The target is a bacterial NADPH-dependent 7-cyano-7-deazaguanine reductase: MDKDTLNKIKSLKLEYKSYPQKELLVAIPNPYPGREYEEEVITSEFTTLCPLNPGQPDFATLAIKYVPDKKLLELKSLKFYLTSYRTVEIFFEEATNRVLDDLVAVVKPKRMEIAAEWNIRGGMGTLIRATYSK

The starting binder is a nanobody, numbered sequentially along its chain: QVQLQESGGGLVQPGGSLRLSCSASGSSVENLMLGWYRQALGKQRELVANIDSDDLDAYIDSVKGRFTISRDNAKNMVYLQMNSLKPEDTAVYFCNAIELRGGRYDPGGLYWGQGTQVTVSS

Predicted structure:
Amino acid sequence: MDKDTLNKIKSLKLEYKSYPQKELLVAIPNPYPGREYEEEVITSEFTTLCPLNPGQPDFATLAIKYVPDKKLLELKSLKFYLTSYRTVEIFFEEATNRVLDDLVAVVKPKRMEIAAEWNIRGGMGTLIRATYSK
Amino acid sequence: QVQLQESGGGLVQPGGSLRLSCSASGSSVENLMLGWYRQALGKQRELVANIDSDDLDAYIDSVKGRFTISRDNAKNMVYLQMNSLKPEDTAVYFCNAIELRGGRYDPGGLYWGQGTQVTVSS
């Protein structure tokens, strides 16, 4: 990992806006590009605001599963990127698919799946699986 | 079940300060995502600030630089320090918590206090 990348990671700053901050994301080199392996990052701290009732949070457990190509997700910047959703009014489906699109754009994996288990709403639990393959 | 109780509201002049407190029982605050919301008369409730298990805090623009959310794990408390108060900060302030859980399904986990009134008036 080069020095400019390290400095970006150390100096990350969150700005809380009406949209998520995809520019926070950092990719780092995959040290095993010739090996096919799968990585899964799981967080239970993903929250957004409901567009219909922004007076309460929506929240999810996200499982981000991918087969790296040349790059890996850097975990501090991933945490900051996901945290930037806390002030965003967004429906479950758009949030889940936007996370997929932004992560794919940054790391360009062989394949990726975002599985999001969202809070119960109207007596219904929502599980969304969004997928990408090259 | 997580129970939350707010205190520290009151009447204050513009430019003044208040510190809101929220006591939690039924779970340790270090295992919760915690937040403060407010509801002014005739308006929809809105996020003010929240804090996660790593102390990464977030604020809406209108309070940034004036309000600070914090927690005290030893006392099982969460706080909102409110400085440079303005009349538009007048609202009922609610503490909330999200119980952090992993796994495939979590049917519960969102808890609210009953609220404390903050009034900023000359």

The site spans target strands (Thr47, Pro57, Phe59, Glu117), helical residues (Lys79, Phe80, Thr83, Arg86) and loops (Tyr16, Glu45, Gly55). All structures and binding changes here are computed predictions, not observations. Each variant is compared with the template, the best design so far, and edits are always in the binder.

Q: What do Ile98Thr and Arg104Ser do in CDR3? Ile98 rests on target Pro57 and Phe59, and Arg104 on target Glu117.

A: The pair is expected to reduce affinity. Thr98 keeps only Phe59, and Ser104 hardly reaches Glu117. Lost nonpolar coverage is a plausible cause, though either edit could be responsible.

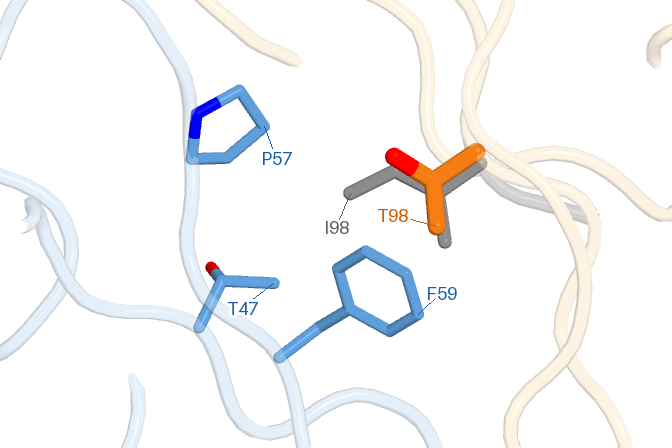
Ile98Thr near target Thr47, Pro57 and Phe59, with the old side chain gray, the new one orange and target residues blue. The close-ups each come from a single predicted structure, whose polar contacts are dashed; the text counts only contacts that most of the models share.

Q: How about Asp57Glu with Leu100Lys? The backbone of CDR2's Asp57 hydrogen-bonds to target Tyr16, and CDR3's Leu100 lies against target Glu45.

A: This is predicted to be neutral. Lys100 gains a salt bridge to Glu45 and a hydrogen bond to target Ser44, while Glu57 loses the backbone bond. Gains and losses may cancel.

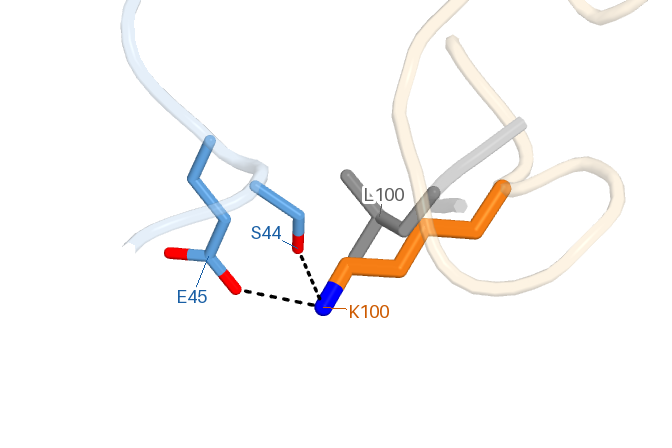
Leu100Lys with target Ser44 and Glu45.

Q: Ala58, in CDR2, touches target Tyr16. What happens with Ala58Trp?

A: The variant is predicted to bind far more weakly. Trp58 reaches target Thr87 as well, but binder residues 56 and 57 lose their backbone bonds to target Arg86 and Tyr16. The bulky ring probably displaces its neighbors.

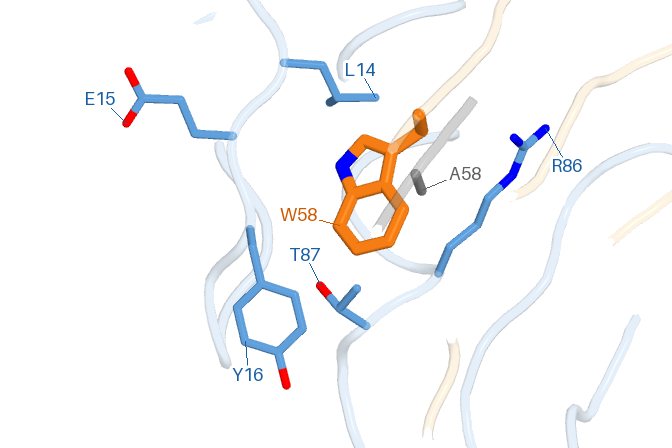
Ala58Trp among target Tyr16, Arg86 and Thr87.

Q: What about Tyr105Gly, Gly108Asp and Leu110Ile in CDR3? Only Leu110 has steady contacts, with target Pro57 and Phe59.

A: This is a poorer predicted binder. Ile110 keeps both partners, Gly105 grazes target Ile120, and Asp108 finds none. Binder Tyr37 and Trp112 lose target Gln56, perhaps because the loop shifts.

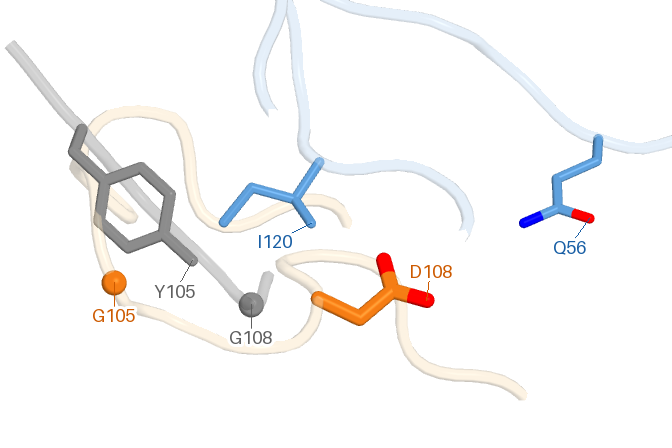
Tyr105Gly and Gly108Asp near target Gln56 and Ile120, with the old binder laid onto the new pose.

Q: CDR2's Ser53 hydrogen-bonds to target Glu45 through backbone and side chain, while Gly108 has no steady partner. How do Ser53His and Gly108Leu fare?

A: They are predicted to be deleterious. His53 still bonds to Glu45, though not through its backbone, and Leu108 makes no lasting contact. Replacing the flexible glycine may strain CDR3, but the edits are not separated.

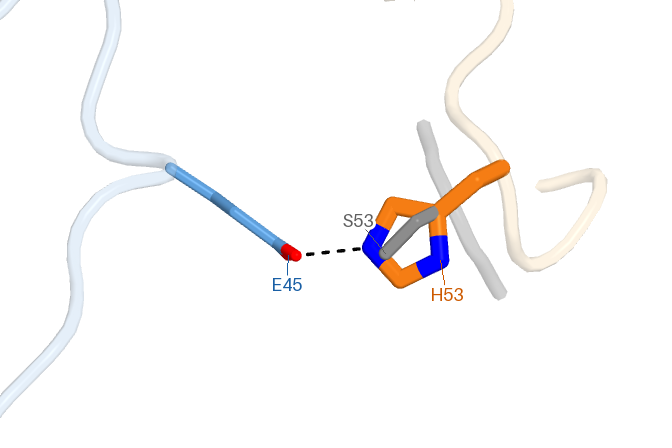
Ser53His beside target Glu45.

Q: What follows from Leu100Phe, Gly103Thr and Leu110Pro? The old residues touch target Glu45, Thr61 (faintly), and Pro57 and Phe59, respectively.

A: Affinity is expected to fall sharply. Phe100 sits against target Ile42 and Ser44, Thr103 has no steady contact, and Pro110 keeps only Phe59. Restricting the backbone at 103 or 110 could distort CDR3.

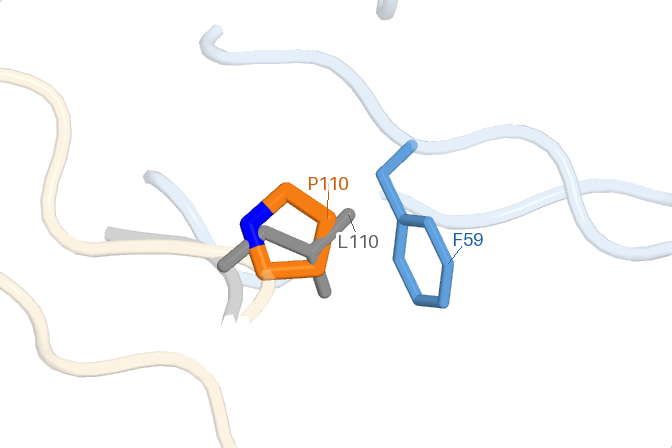
Leu110Pro near target Phe59, with the old binder laid onto the new pose.

Q: And Ala58Phe, Gly103Ala and Leu110Phe? Ala58 meets target Tyr16, Gly103 skims target Thr61, and Leu110 covers target Pro57 and Phe59.

A: The result is a much poorer predicted binder. Phe58 adds target Thr87, as tryptophan did, Ala103 makes only faint contacts, and Phe110 loses Pro57. Framework Arg45 also loses a hydrogen bond to target Gly55. Crowding at 58 is one suspect.

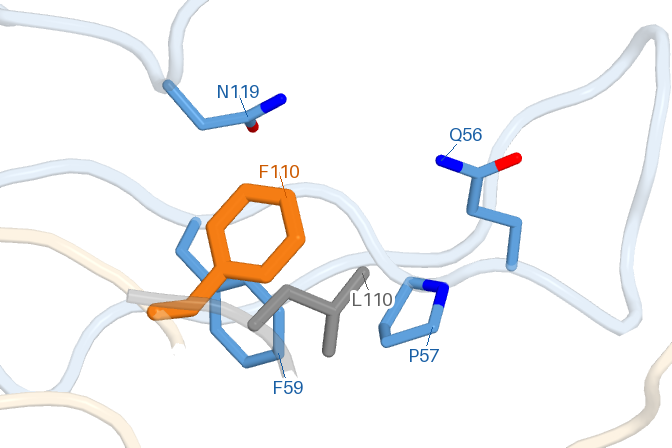
Leu110Phe near target Gln56, Pro57 and Phe59.

Q: What do Ser53Ile, Leu56Met and Arg104Thr do? Ser53 bonds to target Glu45, CDR2's Leu56 nestles among target Leu14, Lys79, Phe80 and Thr83, and Arg104 touches target Glu117.

A: Predicted affinity is essentially unchanged. Ile53 touches Glu45 without bonding, Met56 keeps the helix but loses Leu14, and Thr104 barely reaches Glu117. The lost interactions appear dispensable in this combination.

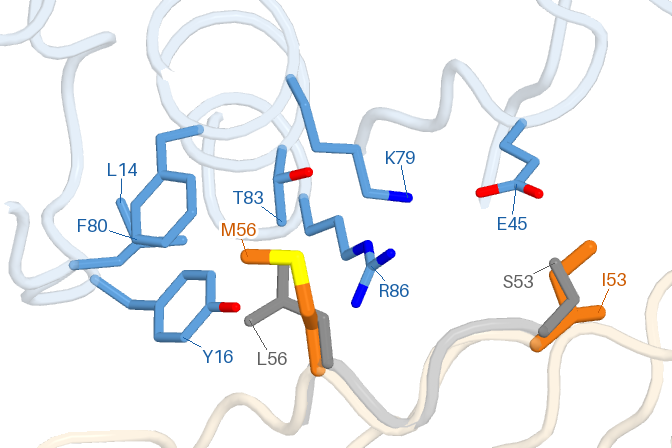
Leu56Met and Ser53Ile with target Glu45, Lys79, Phe80 and Thr83.

Q: CDR2's Asp52 forms salt bridges with target Lys79 and Arg86, and Gly103 lies lightly on target Thr61. What comes of Asp52Tyr with Gly103His?

A: The pair is predicted to be strongly deleterious. The complex cannot be modelled reliably, so the new contacts are unknown. Removing an acid from between two bases is a likely cause, although His103 may contribute.

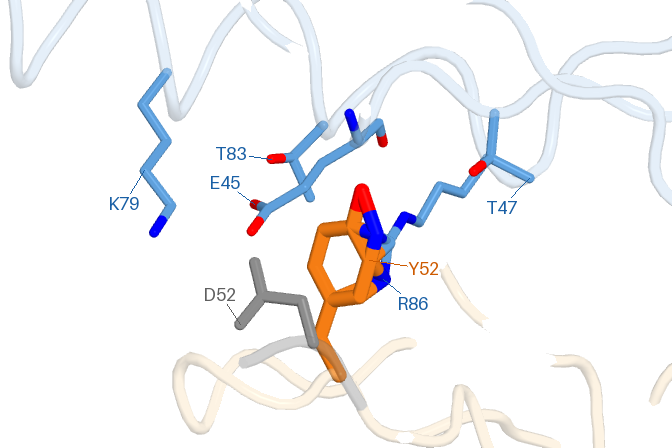
Asp52Tyr with target Glu45, Lys79 and Arg86.

Q: Asp57 bonds to target Tyr16 through its backbone. What does Asp57Leu do alone?

A: It is expected to reduce affinity. The backbone bond survives, so the contacts don't explain the result. A polar or acidic side chain may suit this spot, which would fit the neutral variant carrying glutamate.

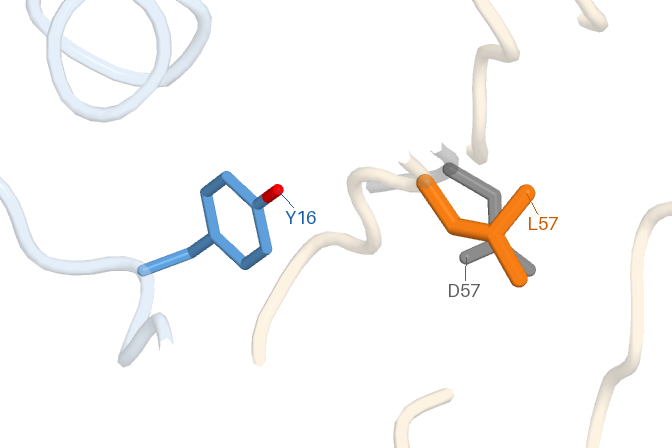
Asp57Leu beside target Tyr16.

Q: How do Leu56Tyr and Tyr105Leu compare? Leu56 touches target Leu14, Lys79, Phe80 and Thr83, while Tyr105 has no steady partner.

A: They are predicted to be neutral. Tyr56 keeps Lys79, Phe80 and the backbone bond to target Arg86, and Leu105 brushes target Glu117. Position 56 seems to accept various large, mostly nonpolar side chains.

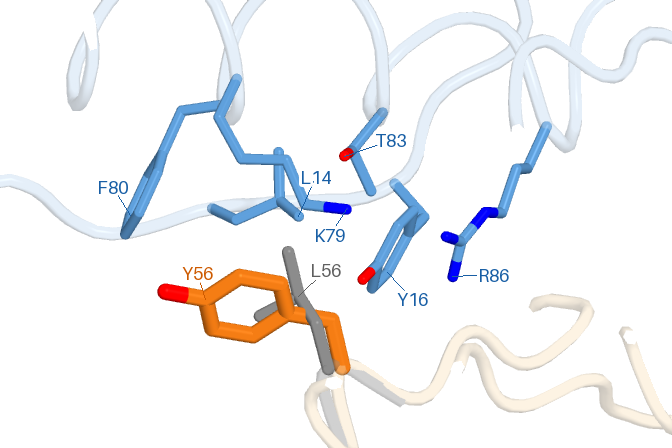
Leu56Tyr near target Lys79, Phe80 and Arg86.

Q: Asn50, in CDR2, hydrogen-bonds to target Arg86. What is the effect of Asn50Glu?

A: Predicted binding stays about the same. Glu50 leans on Arg86 without forming a salt bridge and bonds to target Thr47 instead, apparently an even trade.

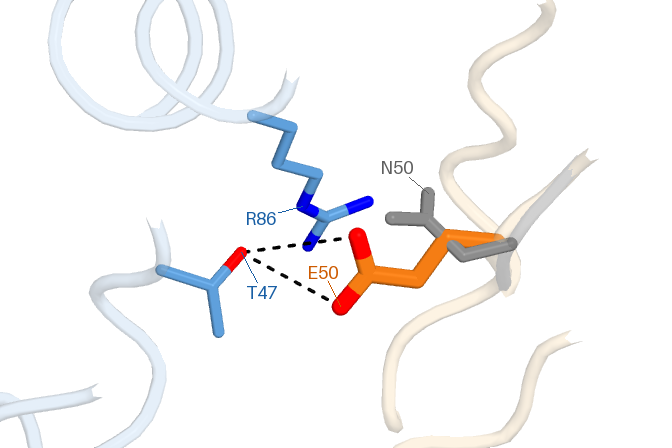
Asn50Glu with target Thr47 and Arg86.

Q: What about Asn50Leu with Asp57Tyr, at the residues bonded to target Arg86 and Tyr16?

A: This variant is predicted to bind more weakly. Leu50 touches Arg86, Tyr57 just grazes target Leu14, and both hydrogen bonds disappear. These positions probably prefer polar side chains, though the blame cannot be divided.

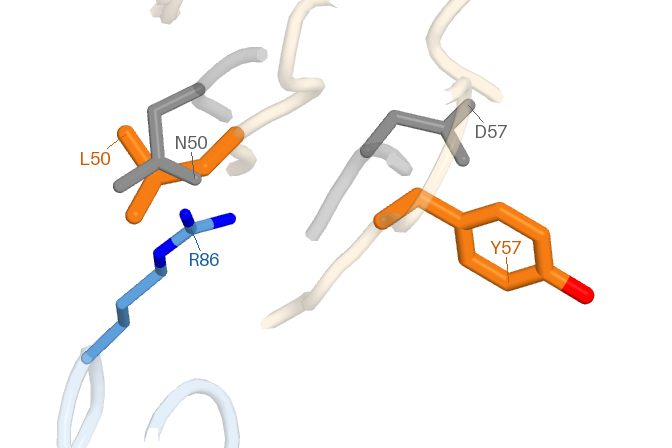
Asn50Leu and Asp57Tyr, with target Arg86.

Q: Gly102, in CDR3, has no steady target contact. What does Gly102Lys do?

A: It is expected to enhance affinity, and it becomes the template. Lys102 has no steady partner either, so contacts offer no explanation. The lysine might restrain the loop or complement nearby target acids from a distance.

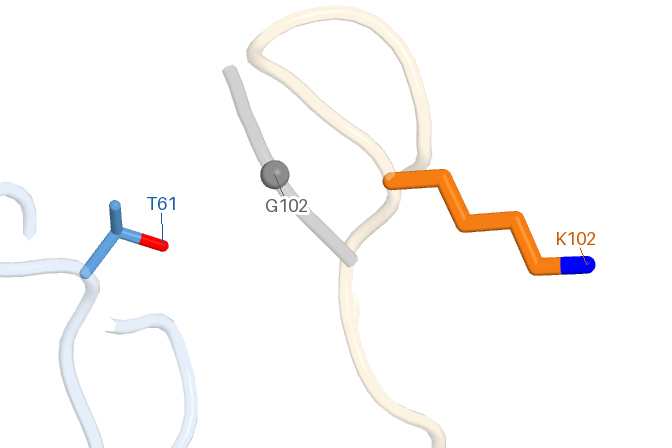
Gly102Lys near target Thr61.

Q: What do Asn31Thr, Ala58Val and Leu100Phe do on this template? CDR1's Asn31 has no steady partner, Ala58 now touches target Tyr16 and Arg86, and Leu100 meets target Glu45.

A: The trio is predicted to be beneficial, and all three edits carry forward. Thr31 stays unengaged, Val58 keeps both partners, and Phe100 spans target Ser44, Glu45 and Phe59. Binder Tyr59 and Lys64 also gain Tyr16. Fuller packing may be the reason, but Phe100 appeared in a much poorer predicted binder too, so its value is uncertain.

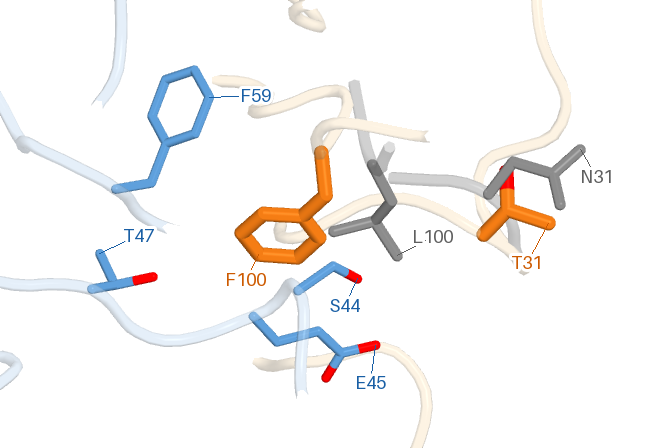
Leu100Phe and Asn31Thr, with target Ser44, Glu45 and Phe59.

Q: How about Val29Ile in CDR1 and Glu99Lys in CDR3? Val29 has no steady contact, and Glu99 only brushes target Phe59.

A: This variant is predicted to bind more tightly and is the new template. Neither residue gains a contact, although binder Leu110 regains Phe59 and binder Asp54 no longer sits close to the like charge of target Glu45. The effect is probably indirect, through loop shape or charge.

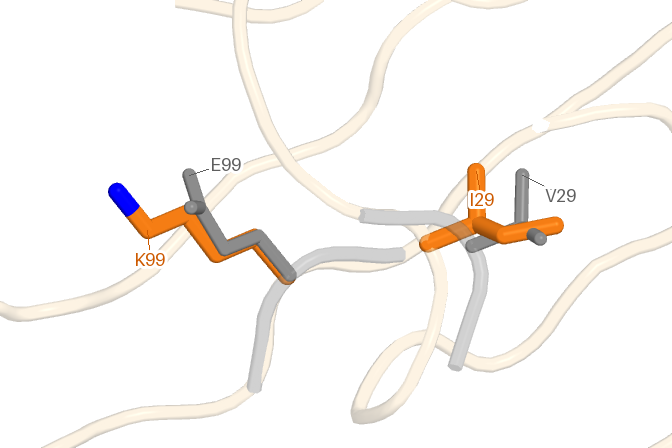
Glu99Lys and Val29Ile, with no target residue close enough to draw.

Q: What happens with Asp54Ala, Val58Gly and Arg101Tyr? Asp54 and Arg101 form salt bridges with target Lys79 and Glu117, respectively, and Val58 touches target Tyr16 and Arg86.

A: They are expected to reduce affinity, so the template stays. Ala54 loses contact, Gly58 scarcely meets Tyr16, and Tyr101 trades the salt bridge for a hydrogen bond to Glu117. Lost charge pairing and lost packing could both matter.

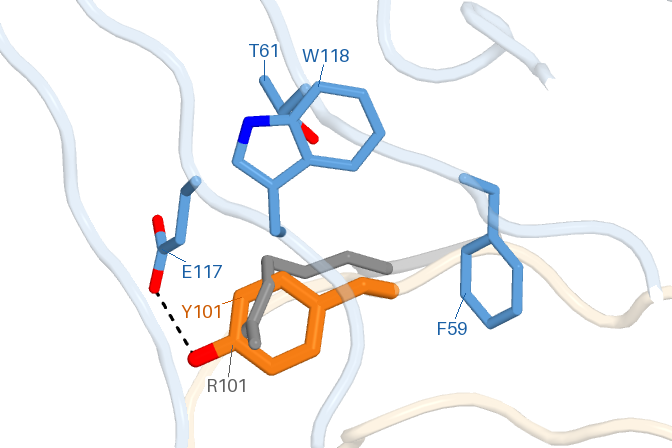
Arg101Tyr near target Phe59, Thr61, Glu117 and Trp118.

The best design carries Val29Ile, Asn31Thr, Ala58Val, Glu99Lys, Leu100Phe and Gly102Lys. It has a confidently modelled interface and is a far better predicted binder than the start.

Its sequence is: QVQLQESGGGLVQPGGSLRLSCSASGSSIETLMLGWYRQALGKQRELVANIDSDDLDVYIDSVKGRFTISRDNAKNMVYLQMNSLKPEDTAVYFCNAIKFRKGRYDPGGLYWGQGTQVTVSS

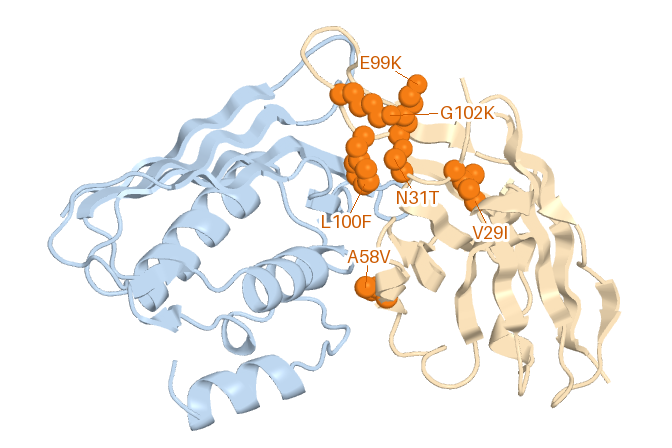
The final complex, target pale blue and binder pale orange, with side chains that differ from the start as orange spheres.

Against this target, the predictions favor acids at binder positions 52 and 54 facing target Lys79 and Arg86, a polar residue at 50, and a large, mostly nonpolar side chain at 56 against the helix. Near target Tyr16, they favor an acid at binder 57 and alanine or valine at 58.

Binder Tyr37, Ile98, Phe100, Leu110 and Trp112 cover the nonpolar patch at target Pro57 and Phe59, while binder Arg45 bonds to the backbone of target Gly55. CDR3 seems to benefit from positive charge: Arg101 pairs with target Glu117, and lysines at 99 and 102 accompany better predictions without steady contacts.

The predictions argue against aromatics at binder 58, leucine or tyrosine at 57, and losing Asp52. Replacing Gly103, Gly108 or Leu110 also looks risky, although those edits only ever come with others.